# Mutating an antibody Fv against ribosomal protein bL21c

The target was large ribosomal subunit protein bL21c.

Target sequence: MLYAIIEADGKQMWIEPGKYYDVNYIPGEPGDYIQFNKVLVLRQENDIYVGKPCIQSIIIKAKILKHLKSKKITVFKIKPKKNSRKKQGHRQKLTRLLIEEFYNQI

Starting Fv, numbered sequentially along each chain: VH: QVQLVQSGAEVKKPGSSVKVSCKASGYTYTYSFMSWVRQAPGQGLEYLGYIYFSNDYANYNDKFKGRVTITADKSTSTAYMELSSLRSEDTAVYYCARPKGPWLGIGLAVWGQGTMVTVSS VL: DVVMTQSPLSLPVTLGQPASISCRSSQSLQDSNGVNYLYWFQQRPGQSPRRLIYKASNRDSGVPDRFSGSGSGTDFTLKISRVEAEDVGVYYCMQHFPSPATFGQGTKLEIK

This is the structural model for those sequences.
């Protein structure tokens, strides 16, 4: 089993080569590459490597596949001193990334 | 010490397919991936693609789109490269290559002996 | 695809003299940590390629110290401080940052 746990936008993500993941919008065009260098954990079969806090020797390369929006969510706002109720539709901008290569300096 | 041993030379007719094997020996862990590279007679090196053994994810050079298939058998530590719809310009030596160690870099540290594939009518 | 351009393509050298091979990429090979994903290979006549240098400047084990790599970003150099008869062959640079990996055209080193 080969996977890594990375930190992106303050969240931890489990990633594997060849899988895609939807993250908060990242500027760029489909086909552009981005890098993740905050690798917290790397698992290679039975070996587990844990960063202190990050494993400095690992860079993860991902390709932008497309941009999309999340499912619509309802933001409910109630103001305590006024009897007003507002429903606000929100769809967060996302970027679909394909995880391609783990670059290893060791 | 890791060695990569490839299958023997092949002579094929145009329009057919070829499947070259590459077996890793002297290695106790599944290596992270295997690459395939070819070299036409008197020519330079050309990258075909790679496969990750852990999840069978393969990535291909677009120049070979639809004609190359890279697979692996983890139980035998063997990777395969199949090239279909062969043409005379596919005549080349085909190499497998891999990184050193189970998770070290992509840089083609260990090479197989090469498999000559000749496509002629 | 990243284009890799080698110079010269033919390199006749007098035995015992230095040799230098240039490799230029169409885009930067440097990651956010300053590591350059540039590799040098030697192919002796009739043999499989052999990696000499990984990540621009790191010599593989078993590679003589007369071989050295340098450069960053888009410009890279392989140097041989004193050419020996066994150094005859074709030398390739390669990048794998990103996929697909791409090779230079090769530099044929010959003894004059």
């Amino acid at each position: 089993m080969l996977y890594a746990i990375i930190e992106a936008d303050g969240k931890q993500m489990w990633i594997e080569p060849g899988k895609y993941y939807d993250v908060n919008y990242i500027p760029g065009e489909p086909g552009d590459y981005i890098q993740f260098n905050k690798v917290l954990v790397l698992r290679q079969e039975n070996d587990i490597y844990v960063g202190k806090p990050c494993i400095q020797s690992i860079i993860i390369k991902a390709k932008i596949l497309k941009h999309l929006k999340s499912k619509k969510i309802t933001v409910f706002k109630i103001k305590p001193k006024k009897n007003s109720r507002k429903k606000q539709g929100h769809r967060q901008k996302l970027t679909r990334l394909l995880i391609e290569e783990f670059y290893n300096q060791i | 010490q890791v060695q990569l041993v490839q299958s023997g030379a092949e002579v094929k007719k145009p329009g057919s397919s070829v499947k070259v094997s590459c077996k890793a020996s002297g290695y106790t862990y599944t290596y992270s991936f295997m690459s395939w590279v070819r070299q036409a007679p008197g020519q330079g090196l050309e990258y075909l693609g790679y496969i990750y053994f852990s999840n069978d994810y393969a990535n291909y050079n677009d120049k070979f789109k639809g004609r190359v298939t890279i697979t692996a058998d983890k139980s035998t530590s063997t990777a395969y490269m199949e090239l279909s719809s062969l043409r005379s310009e596919d005549t080349a030596v085909y190499y497998c290559a891999r990184p050193k160690g189970p998770w070290l870099g992509i840089g083609l540290a260990v090479w197989g002996q090469g498999t000559m594939v000749t496509v002629s009518s | 695809d990243v284009v890799m351009t080698q110079s010269p393509l033919s390199l006749p050298v007098t035995l015992g003299q230095p040799a230098s091979i240039s490799c230029r990429s169409s885009q930067s090979l440097q990651d956010s940590n300053g590591v350059n994903y540039l590799y040098w290979f030697q192919q002796r006549p009739g043999q499989s390629p052999r990696r000499l240098i990984y990540k621009a400047s790191n010599r593989d084990s078993g590679v003589p110290d007369r071989f050295s790599g340098s450069g960053s970003g888009t410009d890279f150099t392989l140097k041989i401080s004193r050419v020996e008869a066994e150094d005859v062959g074709v030398y390739y640079c390669m990048q794998h940052f990103p996929s697909p990996a791409t090779f230079g055209q090769g530099t044929k080193l010959e003894i004059k």

All structures and binding effects described here were computed, not measured.

## H:Y52V and H:P102V

In the binder (prefixed H: or L: by chain), H:Tyr52 lay against the target's Leu2 and Pro17 and hydrogen-bonded to the Phe102 backbone, while H:Pro102 touched Gln44. Carrying H:Y52V and H:P102V, the modeled complex appeared less stable than the start, which remained the template, the best design so far. No reliable pose emerged, but valine could not have supplied tyrosine's side-chain hydrogen bond.

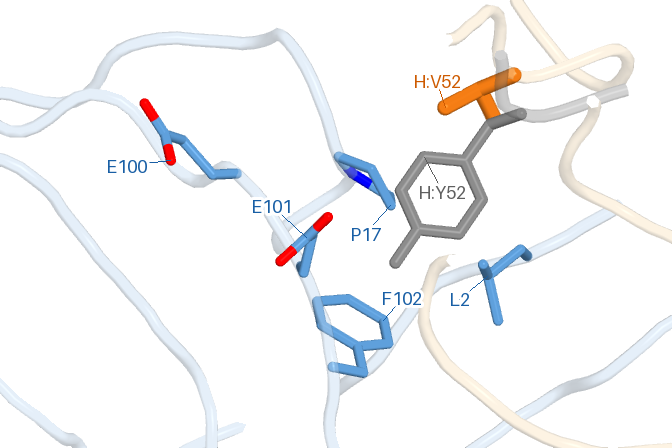
H:Y52V is shown with the old side chain gray, the new one orange, and target residues including Leu2, Pro17 and Phe102 blue. Only one of the repeated predictions is pictured each time, with dashes for its possible hydrogen bonds; the text follows the consensus of the predictions, so the two can differ.

## H:S54T, L:S32D and L:F97A

H:Ser54 touched Met1, L:Ser32 hydrogen-bonded to Gln35, and L:Phe97 rested against Gln35, Lys61 and Tyr103. What happened to predicted binding with H:S54T, L:S32D and L:F97A was that it fell sharply. The mutant could not be placed confidently. Losing the aromatic ring was one plausible cause among the three changes.

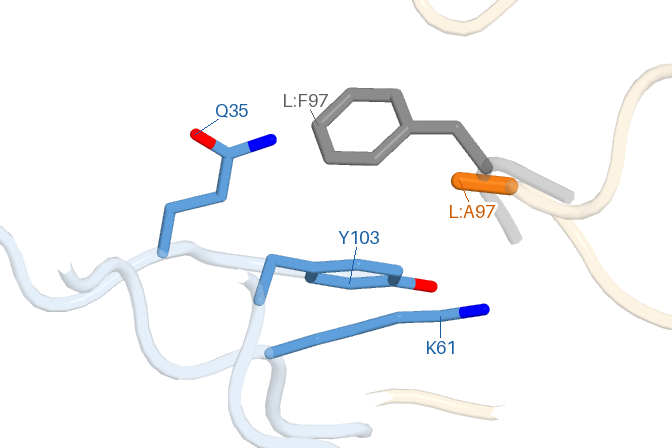
L:F97A is shown with target Gln35, Lys61 and Tyr103.

## L:S32H, L:V35Y and L:P98D

L:Ser32 bonded to Gln35, L:Val35 touched Gln105, and L:Pro98 lay against Tyr33. When L:S32H, L:V35Y and L:P98D were modeled, the complex was strongly destabilized. Without a trustworthy pose, crowding by the new rings or an awkward charge beside Tyr33 remained guesses.

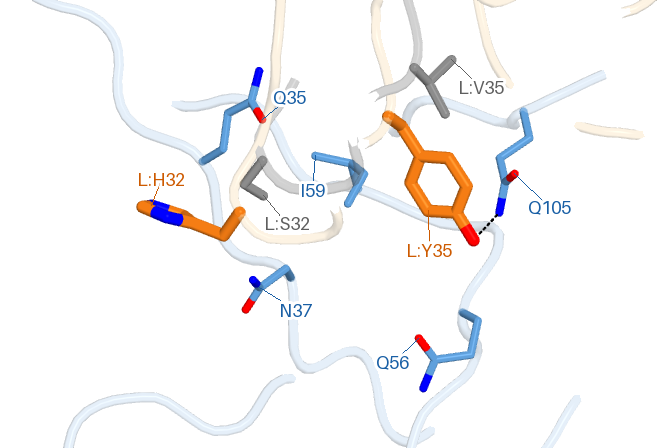
L:S32H and L:V35Y are shown with target Gln35, Asn37, Ile59 and Gln105.

## H:P102R

H:Pro102, in CDR-H3, contacted only Gln44. H:P102R on the binder: predicted binding up, making this mutant the template.

Arginine kept that contact, formed a salt bridge with Asp47 and hydrogen-bonded to Gln44 through its backbone. Proline has neither a charge nor a backbone NH, so either feature may have helped. Elsewhere, H:Tyr29 gained contact with Glu45, and H:Tyr31 with Met1.

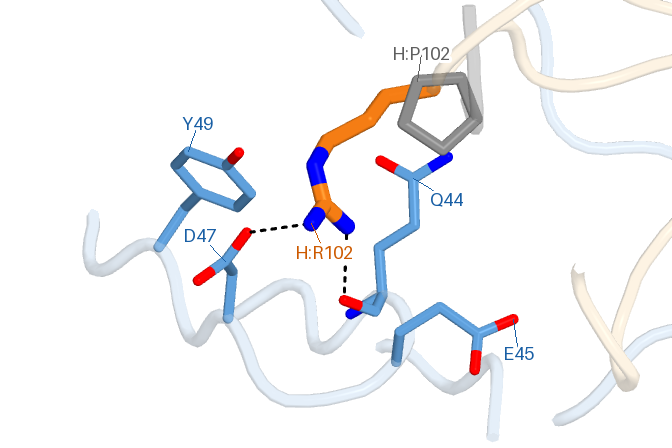
H:P102R is shown with target Gln44, Glu45, Asp47 and Tyr49.

## H:W103L and H:L104G

In this template, H:Trp103 only grazed the target, whereas H:Leu104 nestled among Leu2, Leu42, Gln44, Ile58, Phe102 and Asn104. Carrying H:W103L and H:L104G, the modeled complex appeared about as stable as the template, which was kept.

Glycine gave up most of that packing, but H:Leu103 reached Ile58 and H:Tyr52 bonded to the Phe102 backbone, which may have compensated.

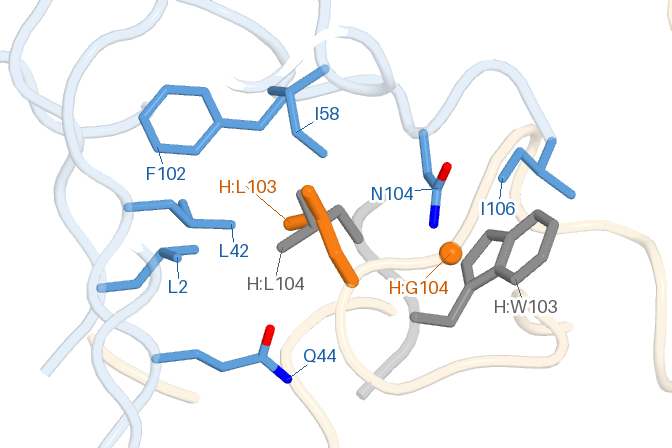
H:W103L and H:L104G are shown with target Leu2, Leu42, Ile58 and Phe102.

## H:N59R and H:L104F

H:Asn59 brushed Glu100, and H:Leu104 occupied its largely hydrophobic patch. With H:N59R and H:L104F, predicted binding stayed roughly put, and neither was adopted.

Phenylalanine covered much of the same patch, as suited another nonpolar side chain. H:Arg59 formed a salt bridge with Glu100 but also approached Lys63, so attraction and repulsion may have canceled.

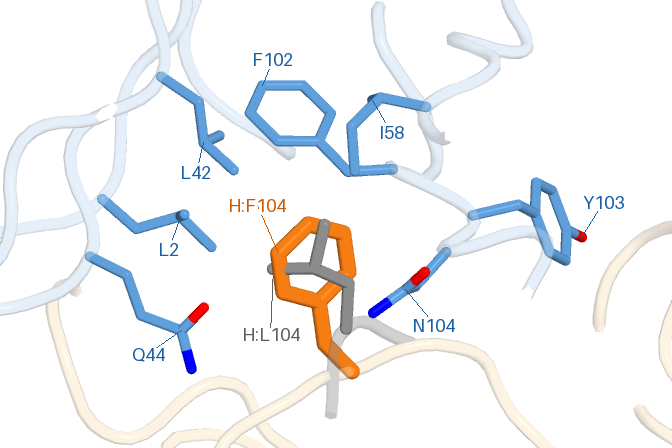
H:L104F is shown with target Leu2, Leu42, Phe102 and Tyr103.

## H:N55Y, H:R102T and H:G105I

H:Asn55 hydrogen-bonded to the Pro17 backbone, H:Arg102 paired with Asp47, and H:Gly105 bonded to Phe102, backbone to backbone. When H:N55Y, H:R102T and H:G105I were modeled, the complex was destabilized. No dependable structure showed why, although threonine could not form the salt bridge, and isoleucine may have hindered the close approach that glycine allowed.

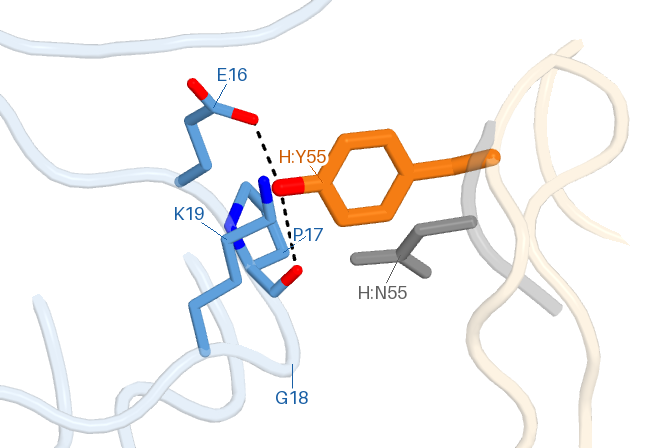
H:N55Y is shown with target Glu16, Pro17, Gly18 and Lys19.

## H:Y57R, H:W103N and L:H96R

H:Tyr57 lay over Gly18 and Leu98, H:Trp103 made only glancing contacts, and L:His96 hydrogen-bonded to Glu101. H:Y57R, H:W103N and L:H96R on the binder: predicted binding far down against the template. The pose was too uncertain to reveal a cause, but offering Glu101 an arginine evidently did not rescue this combination.

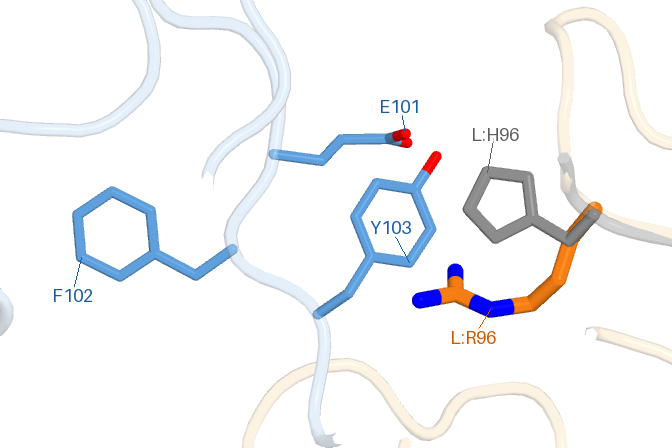
L:H96R is laid onto the earlier design's pose, with target Glu101, Phe102 and Tyr103.

## H:Y31D, H:Y50L and L:Y37W

H:Tyr31 touched Met1 and bonded through its backbone to Glu45, H:Tyr50 leaned on Glu101, and L:Tyr37 met Tyr103. Carrying H:Y31D, H:Y50L and L:Y37W, the modeled complex appeared more stable, and all three entered the template.

H:Asp31 added hydrogen bonds to the Met1 and Glu45 backbones, H:Leu50 still touched Glu101, and the larger ring of L:Trp37 spanned Ile59 and Tyr103. The added bonds and broader packing were both plausible contributors, though this mutant could not separate them.

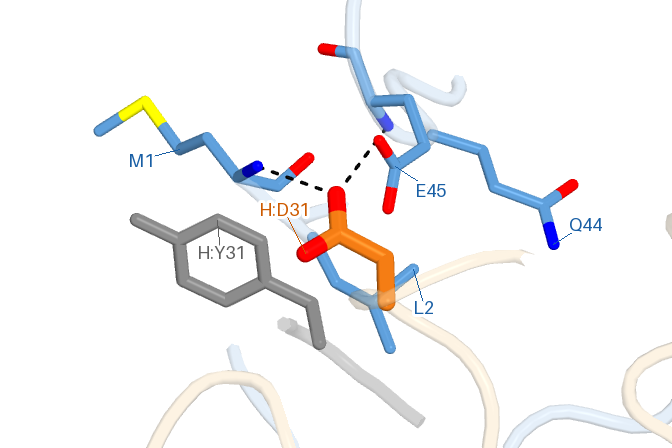
H:Y31D is shown with target Met1, Leu2, Gln44 and Glu45.

## H:L50Y

H:Leu50 sat against Glu101, and H:L50Y restored the original tyrosine. What happened to predicted binding was that it stayed about level, so the template kept leucine.

Tyrosine only skimmed Glu100 and Glu101. The position seemed to accept either residue, suggesting that the preceding gain came from H:Y31D, L:Y37W or both.

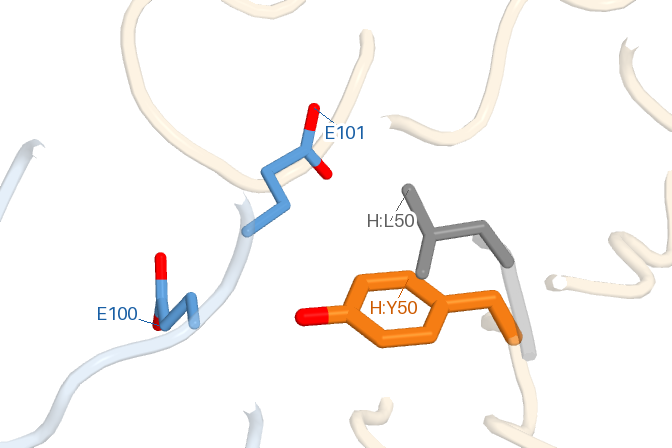
H:L50Y is shown with target Glu100 and Glu101.

## H:D31T, L:S32R and L:F97L

H:Asp31 bonded to the Met1 and Glu45 backbones, L:Ser32 now only brushed Gln35 and Asn37, and L:Phe97 covered Gln35, Lys61 and Tyr103. When H:D31T, L:S32R and L:F97L were modeled, the complex was greatly destabilized.

H:Thr31 stayed in contact but lacked aspartate's hydrogen bonds. L:Arg32 reached Ile34 and the Pro27 backbone, while L:Leu97 shifted its packing to Tyr33. These contacts probably failed to repay the lost bonds and aromatic surface.

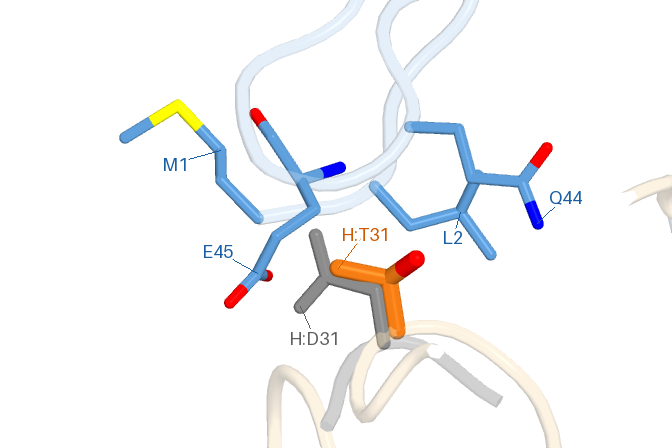
H:D31T is shown with target Met1, Leu2, Gln44 and Glu45.

## L:S99W

L:Ser99 touched Tyr33 and hydrogen-bonded to Lys61. L:S99W on the binder: computed binding down steeply against the template.

Tryptophan lost both interactions and lay against Glu101 instead. H:Asn59 also lost a bond to Glu100, and L:Phe97 left Gln35. The bulky ring likely disrupted a polar site suited to a small hydroxyl group.

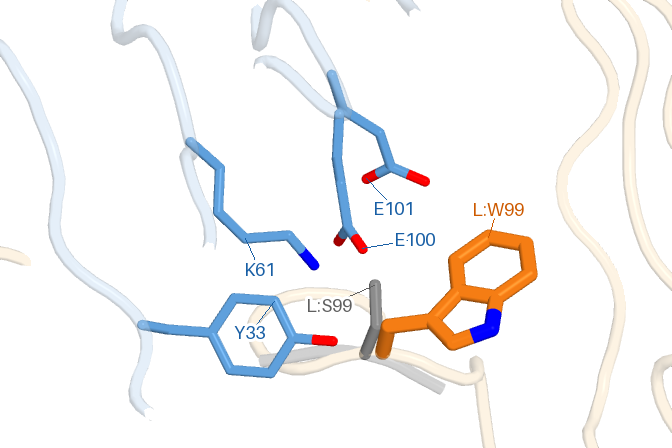
L:S99W is shown with target Tyr33, Lys61, Glu100 and Glu101.

## H:D31Y and H:N55W

Both original residues hydrogen-bonded to the target's backbone, H:Asp31 at Met1 and Glu45, and H:Asn55 at Pro17. Carrying H:D31Y and H:N55W, the modeled complex appeared far less stable than the template.

H:Tyr31 merely rested on Glu45, and H:Trp55 on Glu16. Ring packing was apparently a poor substitute for the hydrogen bonds of short polar side chains, though each mutation's share was unknown.

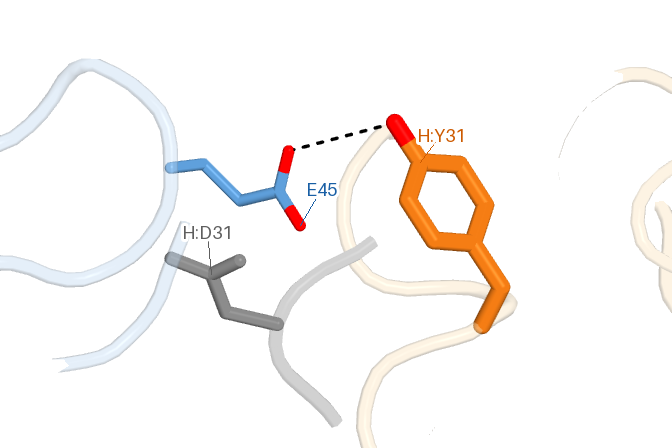
H:D31Y is shown with target Glu45, the old binder laid onto the new pose.

## H:Y57H

H:Tyr57 lay across Pro17, Gly18 and Glu100. With H:Y57H alone, predicted binding dropped a long way. No convincing pose was available to explain this. Histidine's smaller, more polar ring may have covered the proline and glycine surface poorly.

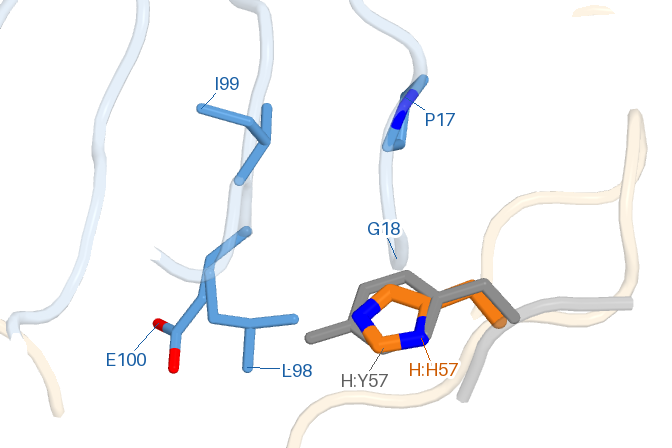
H:Y57H is shown with target Pro17, Gly18, Leu98 and Glu100.

## H:L50Y and L:V35N

H:Leu50 touched Glu101, while L:Val35 by now had no consistent target contact. When H:L50Y and L:V35N were modeled, the complex was stabilized, and both were kept.

H:Tyr50 hydrogen-bonded to the Glu100 backbone, H:Tyr29 gained contacts with Gln44 and Asp47, and H:Trp103 met Tyr103. Because H:L50Y alone had changed little, L:V35N seemed to matter, perhaps jointly with it. Yet H:Tyr50's partner mutation left position L:35 without steady target contact, so direct interactions did not explain its role.

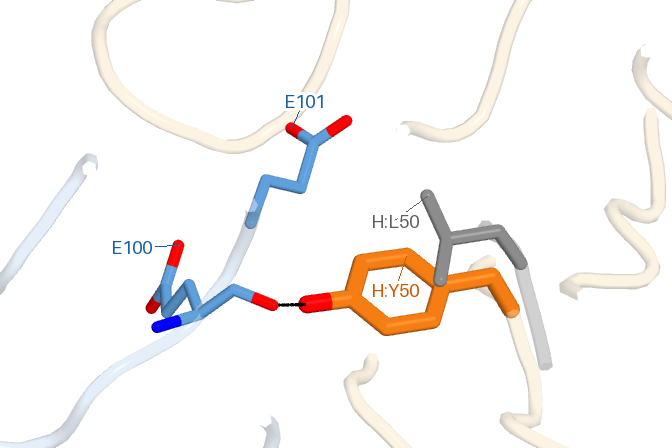
H:L50Y is shown with target Glu100 and Glu101.

## The resulting design

The best design carried H:Y31D, H:P102R, L:V35N and L:Y37W. It was predicted to bind far better than the start, with moderate confidence in its interface.

Final sequence: VH: QVQLVQSGAEVKKPGSSVKVSCKASGYTYTDSFMSWVRQAPGQGLEYLGYIYFSNDYANYNDKFKGRVTITADKSTSTAYMELSSLRSEDTAVYYCARPKGRWLGIGLAVWGQGTMVTVSS VL: DVVMTQSPLSLPVTLGQPASISCRSSQSLQDSNGNNWLYWFQQRPGQSPRRLIYKASNRDSGVPDRFSGSGSGTDFTLKISRVEAEDVGVYYCMQHFPSPATFGQGTKLEIK

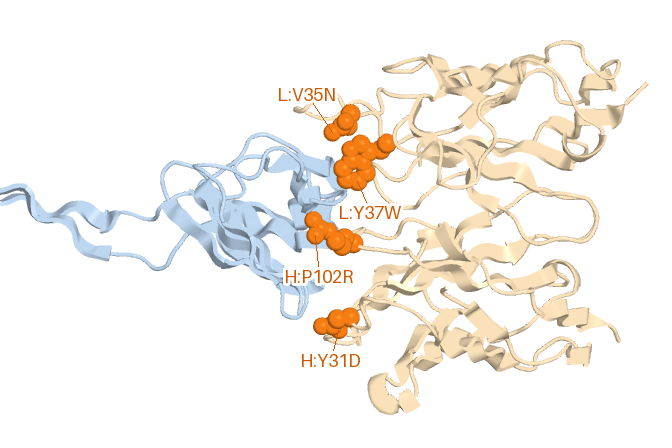
The whole final complex is shown with the target pale blue, the binder pale orange, and side chains differing from the start as orange spheres.

## What bL21c wanted from a binder

Single mutations gave the clearest lessons. The predictions favored arginine over proline at H:102, beside Gln44 and Asp47, although in the final model it bonded to Tyr49 in place of the salt bridge. They also favored tyrosine over histidine at H:57, against Gly18, and a small, polar serine over tryptophan at L:99, near Lys61.

Combined mutations pointed more tentatively to short hydrogen-bonding residues at H:31, H:55 and L:32, aromatic rings at H:52, L:37 and L:97, glycine at H:105, and asparagine at L:35 alongside H:Tyr50. H:Leu104 covered the hydrophobic patch around Leu42 and Phe102, yet was replaceable in both pairs tried.

Overall, the predictions favored preserving hydrogen bonds to the target's backbone, and disfavored putting bulk into small polar sites or shrinking well-packed aromatic side chains.